Substitutions in an antibody Fv modelled against adenosylcobinamide kinase

The target was adenosylcobinamide kinase from Bacillaceae, possibly a single domain of it: MNIRERIVVFEGLEAAIRRIPDVAHWKRMFRIWHEWEQQGAGRTVVWIGSDITQGIVPVEKEERLWRDVTGWCYQQLAQLCDRVDRVWCGLAERMK

The starting heavy chain (HC) and light chain (LC), each numbered sequentially, were: VH: QVQLVESGPGRVKPSQTLSLTCTVSGDSISDDDYEWNWIRQPAGKELEWIGRIFHEVPTTYNPSLKSRVTISVDRSKNEFSLTLNSVTAADTAVYFCGRDDPEGAIVYWGQGTLVTVSS VL: AIQMTQSPSTLSASVGDRVTITCRASQDIDDDVAWYQQKPGKAPKLLIYDGDKLESGVPTRFSGSGSGTEFTLTISSLQPDDFASYYCQQYYSGSTFGRGTKVEIK

Co-folded model of the target and the binder:
Amino acid sequence: MNIRERIVVFEGLEAAIRRIPDVAHWKRMFRIWHEWEQQGAGRTVVWIGSDITQGIVPVEKEERLWRDVTGWCYQQLAQLCDRVDRVWCGLAERMK
Amino acid sequence: QVQLVESGPGRVKPSQTLSLTCTVSGDSISDDDYEWNWIRQPAGKELEWIGRIFHEVPTTYNPSLKSRVTISVDRSKNEFSLTLNSVTAADTAVYFCGRDDPEGAIVYWGQGTLVTVSS
Amino acid sequence: AIQMTQSPSTLSASVGDRVTITCRASQDIDDDVAWYQQKPGKAPKLLIYDGDKLESGVPTRFSGSGSGTEFTLTISSLQPDDFASYYCQQYYSGSTFGRGTKVEIK
Repeated sequence: MNIRERIVVFEGLEAAIRRIPDVAHWKRMFRIWHEWEQQGAGRTVVWIGSDITQGIVPVEKEERLWRDVTGWCYQQLAQLCDRVDRVWCGLAERMK
Repeated sequence: QVQLVESGPGRVKPSQTLSLTCTVSGDSISDDDYEWNWIRQPAGKELEWIGRIFHEVPTTYNPSLKSRVTISVDRSKNEFSLTLNSVTAADTAVYFCGRDDPEGAIVYWGQGTLVTVSS
Repeated sequence: AIQMTQSPSTLSASVGDRVTITCRASQDIDDDVAWYQQKPGKAPKLLIYDGDKLESGVPTRFSGSGSGTEFTLTISSLQPDDFASYYCQQYYSGSTFGRGTKVEIK
């Protein structure tokens, strides 16, 4: 049986988290796509997001929530994914 | 109020293809972030999960059935379907459709439809 | 595939009894377990999800406990409506149901 390769890319993850700042939601989304990836050979899921956790802690409640949920999501993805890269000024550094 | 209704033929001949449809009302398969499942239960036996679909992407199939199973969506009818190829008497069961809520627990179930595989 | 070993397969009890049903997972599955009630000719009904959370509208005599590999459904005081079959389900990876426990009147 031949299984077709599939690559799925989720870009702007931090912006999506801003619209839905809910850890339960993102835990579920990460499980769904991880399962999809594991179901077939040649499948790859890529998550792309900006590092918004650097700098001064925001005063506004909504901005603190966004930063906190994004940080949690990135930690979960770092544990789940086979590969993690950090891109800075056009330079990629493999973290995992 | 979400309702799910299974439909399809009650009898399928061995070696042929079983096809079932779940019609969903009160919710949108394509616009909502729920997972949609097929489950079956042979008479007097255990529940067996078949697979699930998220929006229009079948994300997970039961490994024991994966080679024979396809789950798909018809957006225009707000339906999702099960196709099971090369059936045998062991595929005789009541088939249920269901919606996950929250992380994989199935809250809404159809009433079930009996499919008998016989000559 | 994750196996769910449910016990006992059949349980005889009287109204008012405390009933416990156990599921063991073949690996650590966190708290990704649900419990269902099923009566003959009907679809299953969700009772407990995430190991210990009671579904809306389910009587408080039902409770769930456990995490990791061992999970328990408890009915604190069995009622006539509770004679049915019960199933656990894991949803940590794909999904697997236990073989079921039939609770019968003694």

All structures and outcomes here were computed, and none was measured.

The first mutant, HC Val57Tyr/Pro102Met, ranked worse than the starting design. In CDR-H2, Val57 had rested against target Trp33 and Trp36, whereas the larger tyrosine lay against Met29 and Ile32. In CDR-H3, methionine touched target Arg28 but lacked the backbone hydrogen bond that Pro102 had made to it. Proline's rigid ring may have held the loop in place for that bond. The starting design remained the working design.

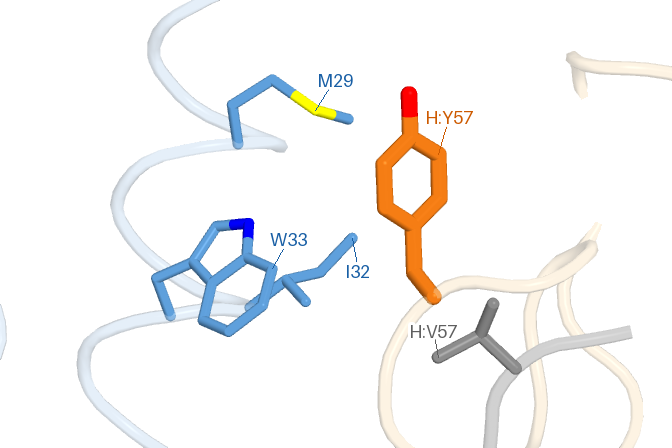
HC Val57Tyr near target Met29, Ile32 and Trp33, with the old binder laid onto the new pose and the old side chain gray, the new one orange and target residues blue. Throughout, dashed lines are the polar contacts of just the one model drawn; the text goes by what most predictions agree on, which may be fewer bonds.

HC Tyr61Lys/Glu103Asp with LC Gly94Thr ranked far worse. Tyr61 in CDR-H2 and Gly94 in CDR-L3 had made backbone hydrogen bonds to target Gln39 and Glu35, respectively, while Glu103 in CDR-H3 only grazed Ala24 and Arg28. The mutant could not be placed reliably on the target, so its contacts offered no explanation.

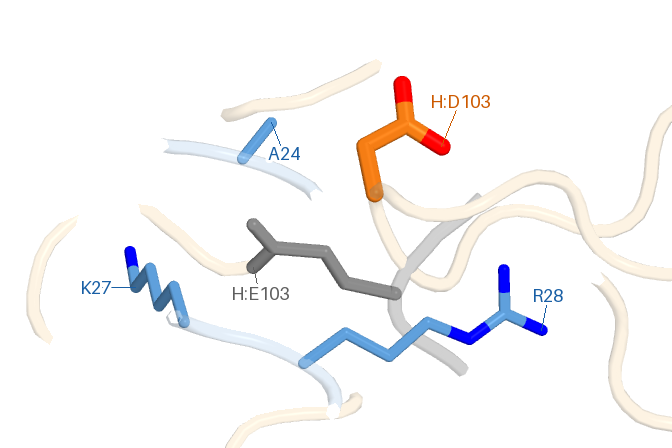
HC Glu103Asp with target Ala24, Lys27 and Arg28.

With HC Thr59Trp/Thr60Asn, the modelled interface deteriorated sharply. In CDR-H2, Thr59 had leaned on target Trp36, and Thr60 had hydrogen-bonded to Glu35 and touched Gln39. No dependable complex emerged. A bulky indole and the loss of a hydroxyl may both have been hard to accommodate here.

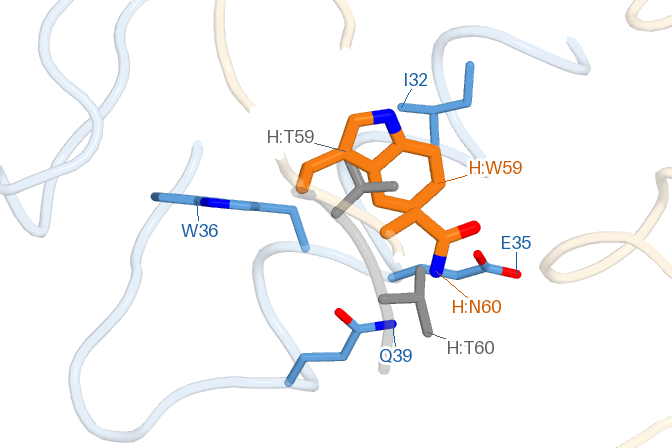
HC Thr59Trp/Thr60Asn with target Ile32, Glu35, Trp36 and Gln39.

HC Arg52Asp/Thr59Ala was expected to reduce affinity greatly. Arg52 in CDR-H2 had formed a salt bridge with target Glu35, despite lying near the like charge of Arg31. Aspartate would put acid beside acid, and alanine would offer target Trp36 less surface than Thr59 had. These remained inferences, since the binding mode was unresolved.

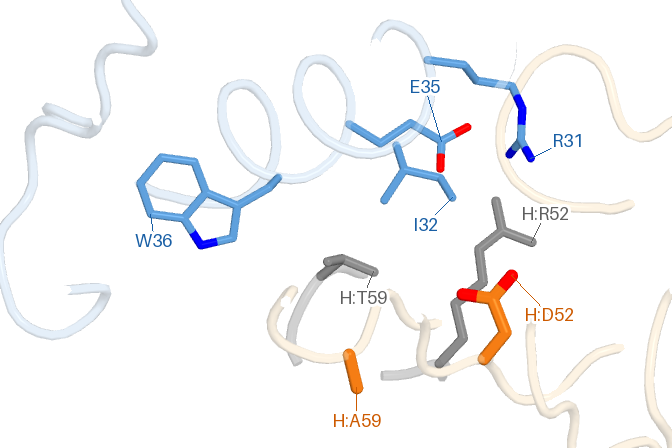
HC Arg52Asp/Thr59Ala with target Arg31, Ile32, Glu35 and Trp36.

The CDR-H2 mutant HC Arg52Ala/Val57Leu/Thr59Asn ranked far worse and had no trustworthy placement. It removed the charge that paired with target Glu35 and reshaped the side chains facing Trp33 and Trp36. As in the previous mutant, HC Arg52 and Thr59 changed together, so their roles could not be separated.

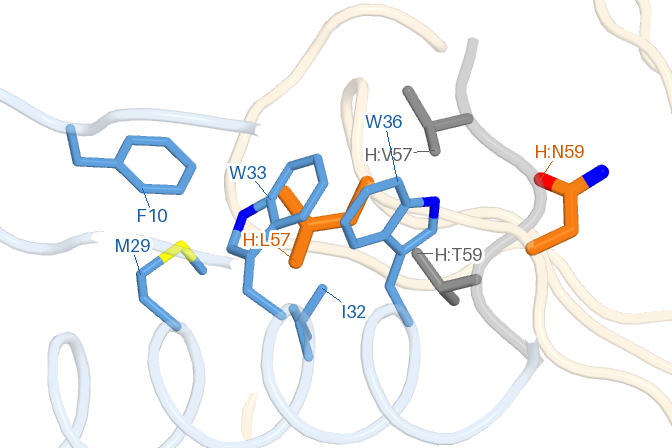
HC Val57Leu/Thr59Asn laid onto the earlier design's pose, with target Phe10, Met29, Ile32, Trp33 and Trp36.

For LC Ser93Asn/Gly94Thr, the modelled interaction became much weaker. In CDR-L3, Ser93 had only brushed target Glu35, while the Gly94 backbone hydrogen-bonded to it. The complex was too uncertain to read. Both mutants containing LC Thr94 had now fared badly, perhaps because a side chain branched next to the backbone constrained this loop.

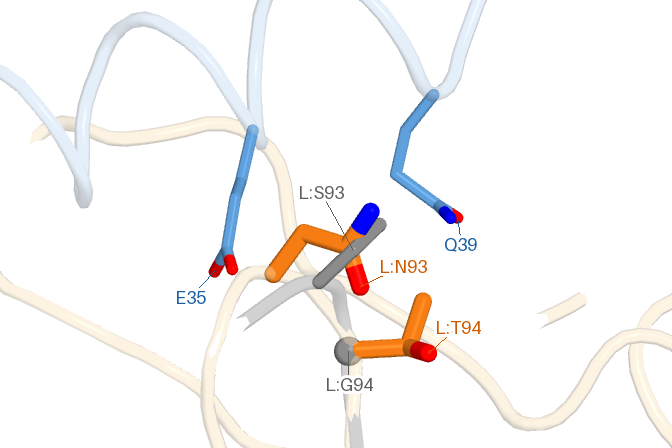
LC Ser93Asn/Gly94Thr laid onto the earlier design's pose, with target Glu35 and Gln39.

HC Val57Tyr with LC Gly94Phe ranked better. Phe94 kept the backbone hydrogen bond to target Glu35 and laid its ring against Glu35, Gln38 and Gln39, covering surface that glycine could not. Tyr57 again traded target Trp33 and Trp36 for Met29 and Ile32, and HC Glu35 gained a salt bridge to target Arg28. Because Tyr57 had also appeared in a poorer mutant, Phe94 was the likelier source of the gain, though it was never tested alone. This became the working design.

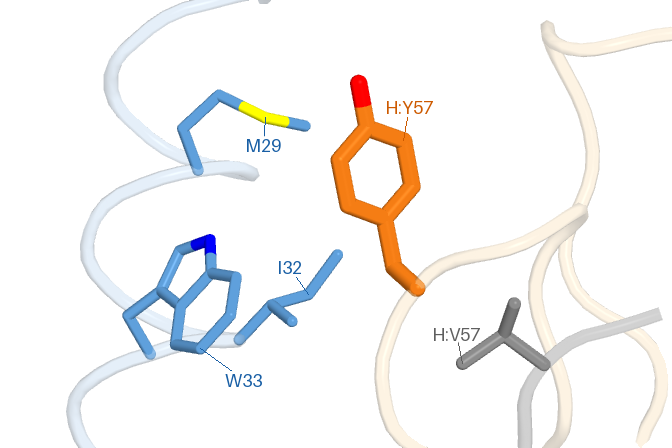
HC Val57Tyr near target Met29, Ile32 and Trp33, with the old binder laid onto the new pose.

The modelled interface deteriorated with HC Asp32Glu/Thr60Gln. Either acid at CDR-H1 position 32 made only marginal contact with target Arg28. Gln60 still touched target Glu35 but lost the hydrogen bond of threonine, suggesting that a short hydroxyl side chain suited the site better than a long amide. The salt bridge from LC Asp30 to target Lys27 also disappeared.

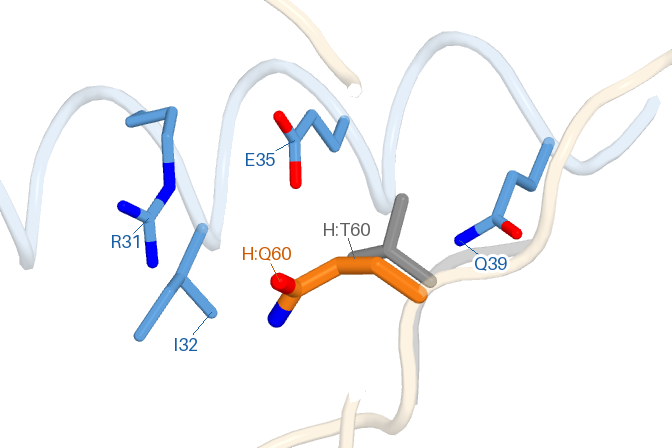
HC Thr60Gln with target Arg31, Ile32, Glu35 and Gln39.

HC Thr60Ser/Glu103Tyr with LC Ser93Arg was expected to enhance affinity. Serine preserved the hydrogen bond to target Glu35. Where Glu103 had skimmed target Ala24 and Lys27, tyrosine lay along Lys27, Arg28 and Arg31 and hydrogen-bonded to Arg31, as an aromatic ring with a hydroxyl can do among long basic side chains. Arg93 turned a glancing contact with target His34 into a close one. HC Asp100 gained a salt bridge to target Arg28, although LC Asp30 lost its link to Lys27. All three substitutions were carried forward.

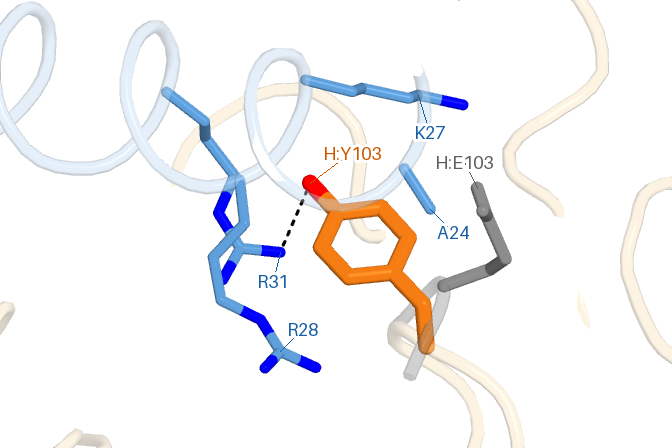
HC Glu103Tyr with target Ala24, Lys27, Arg28 and Arg31.

With HC Phe54Leu/Asp101Asn, the modelled interaction grew stronger. In CDR-H2, Phe54 had touched target Arg28, Met29 and Ile32, and leucine kept only Ile32. In CDR-H3, Asp101 had lacked a stable partner, whereas Asn101 made a backbone hydrogen bond to target Arg28. HC Glu35 and Pro58 closed in on target Ile32, and the LC Asp30 bridge to Lys27 returned, but HC Tyr103 lost its packing against Lys27, Arg28 and Arg31. The gain may have come from this resettling as a whole. Both substitutions joined the working design.

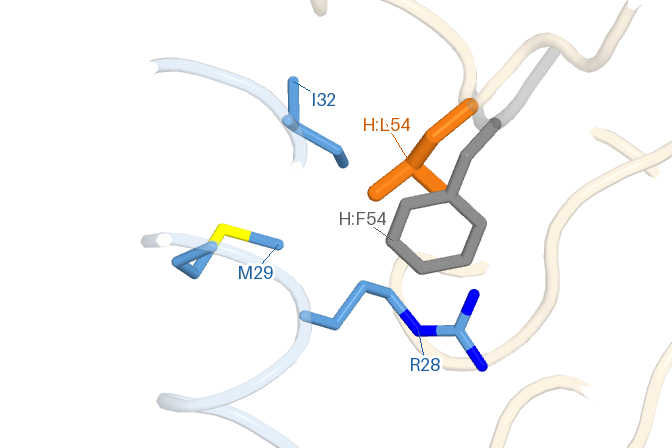
HC Phe54Leu with target Arg28, Met29 and Ile32.

HC Asp33Tyr/Asp100Ser ranked far worse than the working design. Asp33 in CDR-H1 had made a backbone hydrogen bond to target Arg28, and Asp100 in CDR-H3 a salt bridge to it. Neither replacement held a contact, and HC Glu35 lost its bridge to target Arg31. New LC salt bridges to target Lys27 and Arg31 did not compensate, suggesting that the acidic pocket around Arg28 mattered more.

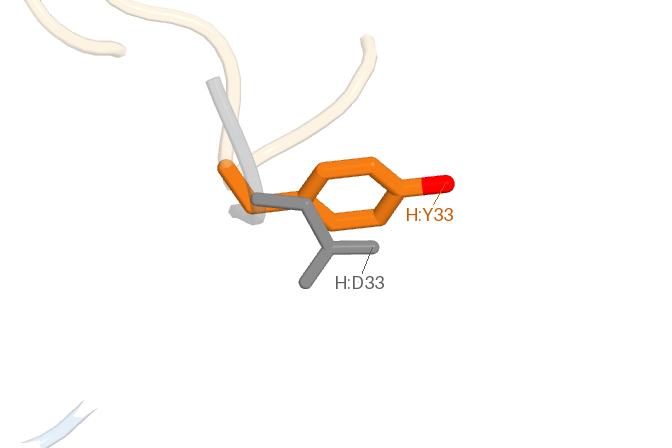
HC Asp33Tyr, with no target residue close enough to be drawn.

A large drop in affinity was predicted for HC Tyr57Phe with LC Tyr92Gly. Without the hydroxyl, the ring at 57 left target Ile32 and reached Phe10 and Trp26, retaining Met29 and Trp33. CDR-L3 position 92 stayed at the fringe of the interface. Hydrogen bonds were lost from HC Asp33 to target Arg28, and from HC Thr59 and framework Lys66 to target Gln39, which probably outweighed the new hydrophobic contacts.

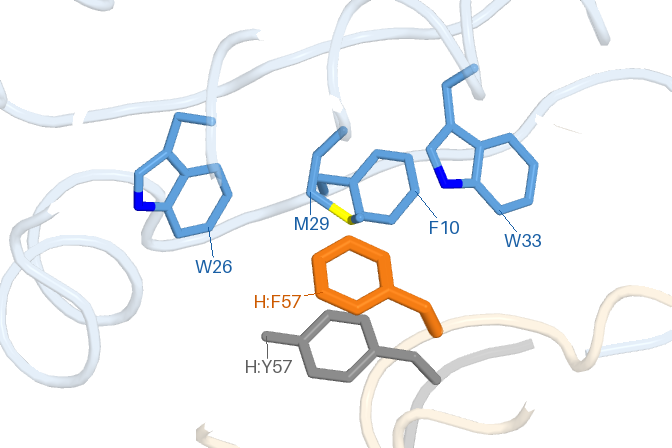
HC Tyr57Phe near target Phe10, Trp26, Met29 and Trp33, with the old binder laid onto the new pose.

HC Ser60Arg/Tyr61Asp with LC Arg93Thr ranked worse. Arg60 replaced serine's hydrogen bond to target Glu35 with a salt bridge and touched Ile32, while Asp61 kept the backbone bond to Gln39. Thr93 gave up arginine's hydrogen bond to target His34 and its close contact with His34 and Glu35. HC Pro58 and Lys66 lost packing against target Ile32 and Gln39, respectively, so the extra charge pair may have come at the cost of fit.

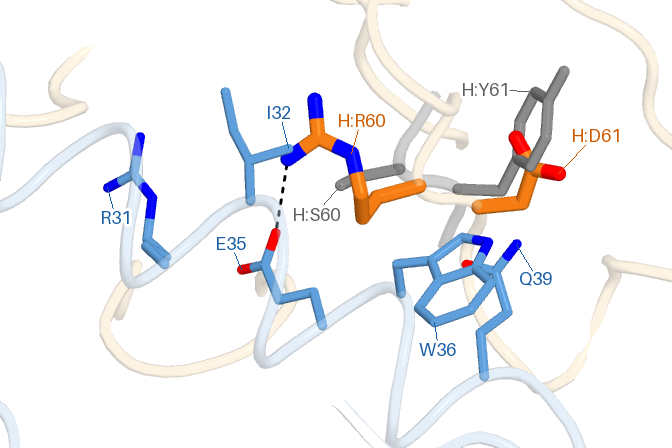
HC Ser60Arg/Tyr61Asp with target Arg31, Ile32, Glu35, Trp36 and Gln39.

Under HC Tyr61Phe/Pro102Met with LC Phe94Ile, the modelled interface deteriorated severely. The binder shifted on the target. Phe61 lost the backbone bond to target Gln39, and Met102 bonded to His25 instead of Arg28. Ile94, branched like threonine, still held target Glu35 but no longer covered Gln39. HC Asp33 also left target Arg28 for Arg19, so anchors at both ends of the site had slipped.

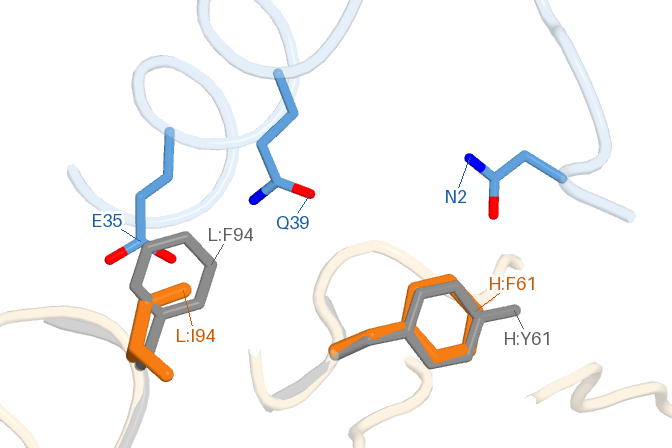
LC Phe94Ile and HC Tyr61Phe near target Asn2, Glu35 and Gln39, with the old binder laid onto the new pose.

HC Pro58Met/Ser60Leu was expected to reduce affinity sharply. Pro58 in CDR-H2 had nestled against target Ile32, Trp33 and Trp36, and Ser60 had hydrogen-bonded to Glu35, which a leucine side chain cannot do. No credible complex was obtained, leaving the cause uncertain.

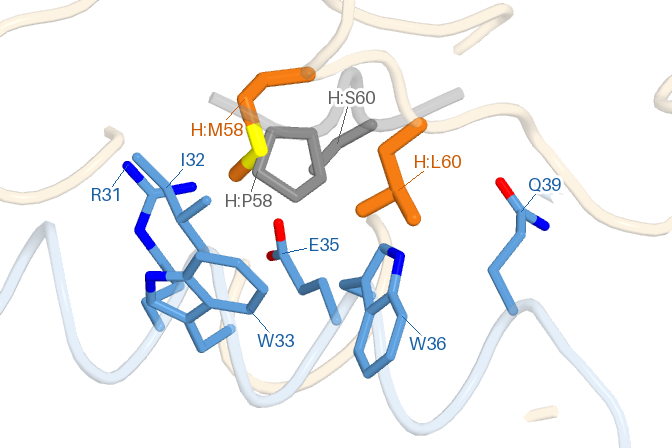
HC Pro58Met/Ser60Leu with target Arg31, Ile32, Trp33, Glu35, Trp36 and Gln39.

HC Asp32Leu with LC Lys53Thr/Arg93Ser ranked about the same as the working design and was not adopted. HC position 32 and CDR-L2 position 53 had no lasting target contact before or after. Ser93 lost the hydrogen bond to target His34 and only brushed Glu35 and Gln38, so the contacts of arginine appeared dispensable.

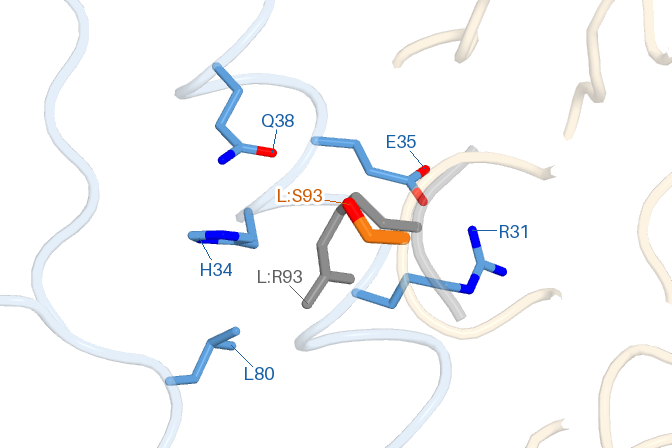
LC Arg93Ser with target Arg31, His34, Glu35, Gln38 and Leu80.

The modelled interaction was essentially unchanged by HC Tyr57Val with LC Asp30Leu/Arg93Asn. Valine kept target Ile32 but lost Met29 and Trp33, and HC Leu54 and Pro58 drew away from Ile32. In CDR-L1, Leu30 gave up the salt bridge to target Lys27, while Asn93 hydrogen-bonded to Gln38 instead of His34. The contacts did not explain why these losses cost so little. The working design stayed as it was.

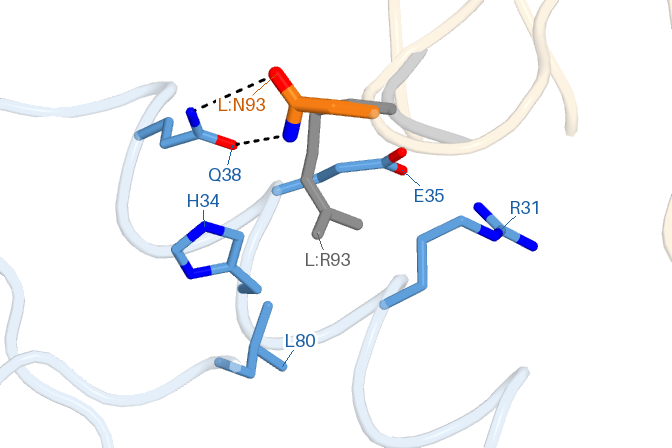
LC Arg93Asn with target Arg31, His34, Glu35, Gln38 and Leu80.

HC Glu35Gln/Pro58Met ranked far worse. Glu35 in CDR-H1 had formed salt bridges with target Arg28 and Arg31 and touched Ile32, whereas neutral glutamine merely rested against Arg28. Met58 kept target Ile32 and Trp33 but lost Trp36, and HC Tyr57 came away from Met29 and Ile32. Salt bridges gained elsewhere did not make up for this. Both the lost charge and the lost proline were plausible causes.

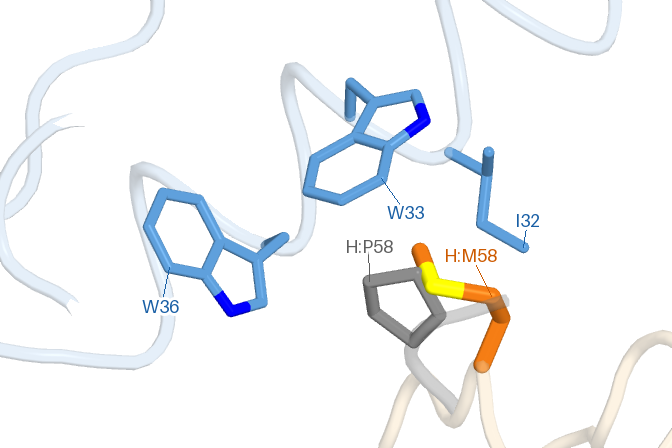
HC Pro58Met with target Ile32, Trp33 and Trp36.

The best design overall carried HC Phe54Leu/Val57Tyr/Thr60Ser/Asp101Asn/Glu103Tyr and LC Ser93Arg/Gly94Phe. It ranked far better than the starting design, and its interface was predicted with confidence.

Its sequences were: VH: QVQLVESGPGRVKPSQTLSLTCTVSGDSISDDDYEWNWIRQPAGKELEWIGRILHEYPTSYNPSLKSRVTISVDRSKNEFSLTLNSVTAADTAVYFCGRDNPYGAIVYWGQGTLVTVSS VL: AIQMTQSPSTLSASVGDRVTITCRASQDIDDDVAWYQQKPGKAPKLLIYDGDKLESGVPTRFSGSGSGTEFTLTISSLQPDDFASYYCQQYYRFSTFGRGTKVEIK

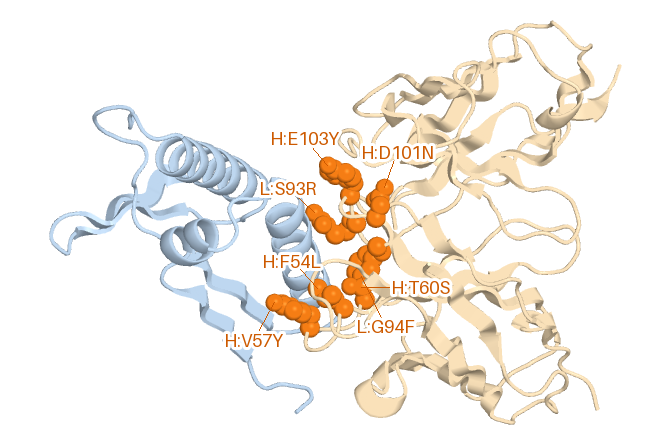
The final complex, with the target pale blue, the binder pale orange and side chains that differ from the start as orange spheres.

The predictions favored a binder that met the target's helical face with complementary charges and compact side chains, although every substitution was judged in combination with others. Target Arg28 and Arg31 were best served by an acid at HC 35, with HC Asp100 and the backbones of HC Asp33, Asn101 and Pro102 also holding Arg28. The hydrophobic patch of target Met29, Ile32, Trp33 and Trp36 suited HC Leu54, Pro58 and a tyrosine or valine at 57. Target Glu35 called for a positive charge at HC 52, a small hydroxyl at HC 60 and the backbone of LC 94, where phenylalanine also covered target Gln39. HC Thr59, Tyr61 and Lys66 held Gln39 through hydrogen bonds involving backbone atoms.

HC 32 and LC 30, 53 and 93 appeared more tolerant. The predictions argued against removing the acids around target Arg28, replacing HC Arg52, Thr59, Tyr61, Pro58 or Pro102, enlarging HC 60 beyond threonine, and placing threonine or isoleucine at LC 94.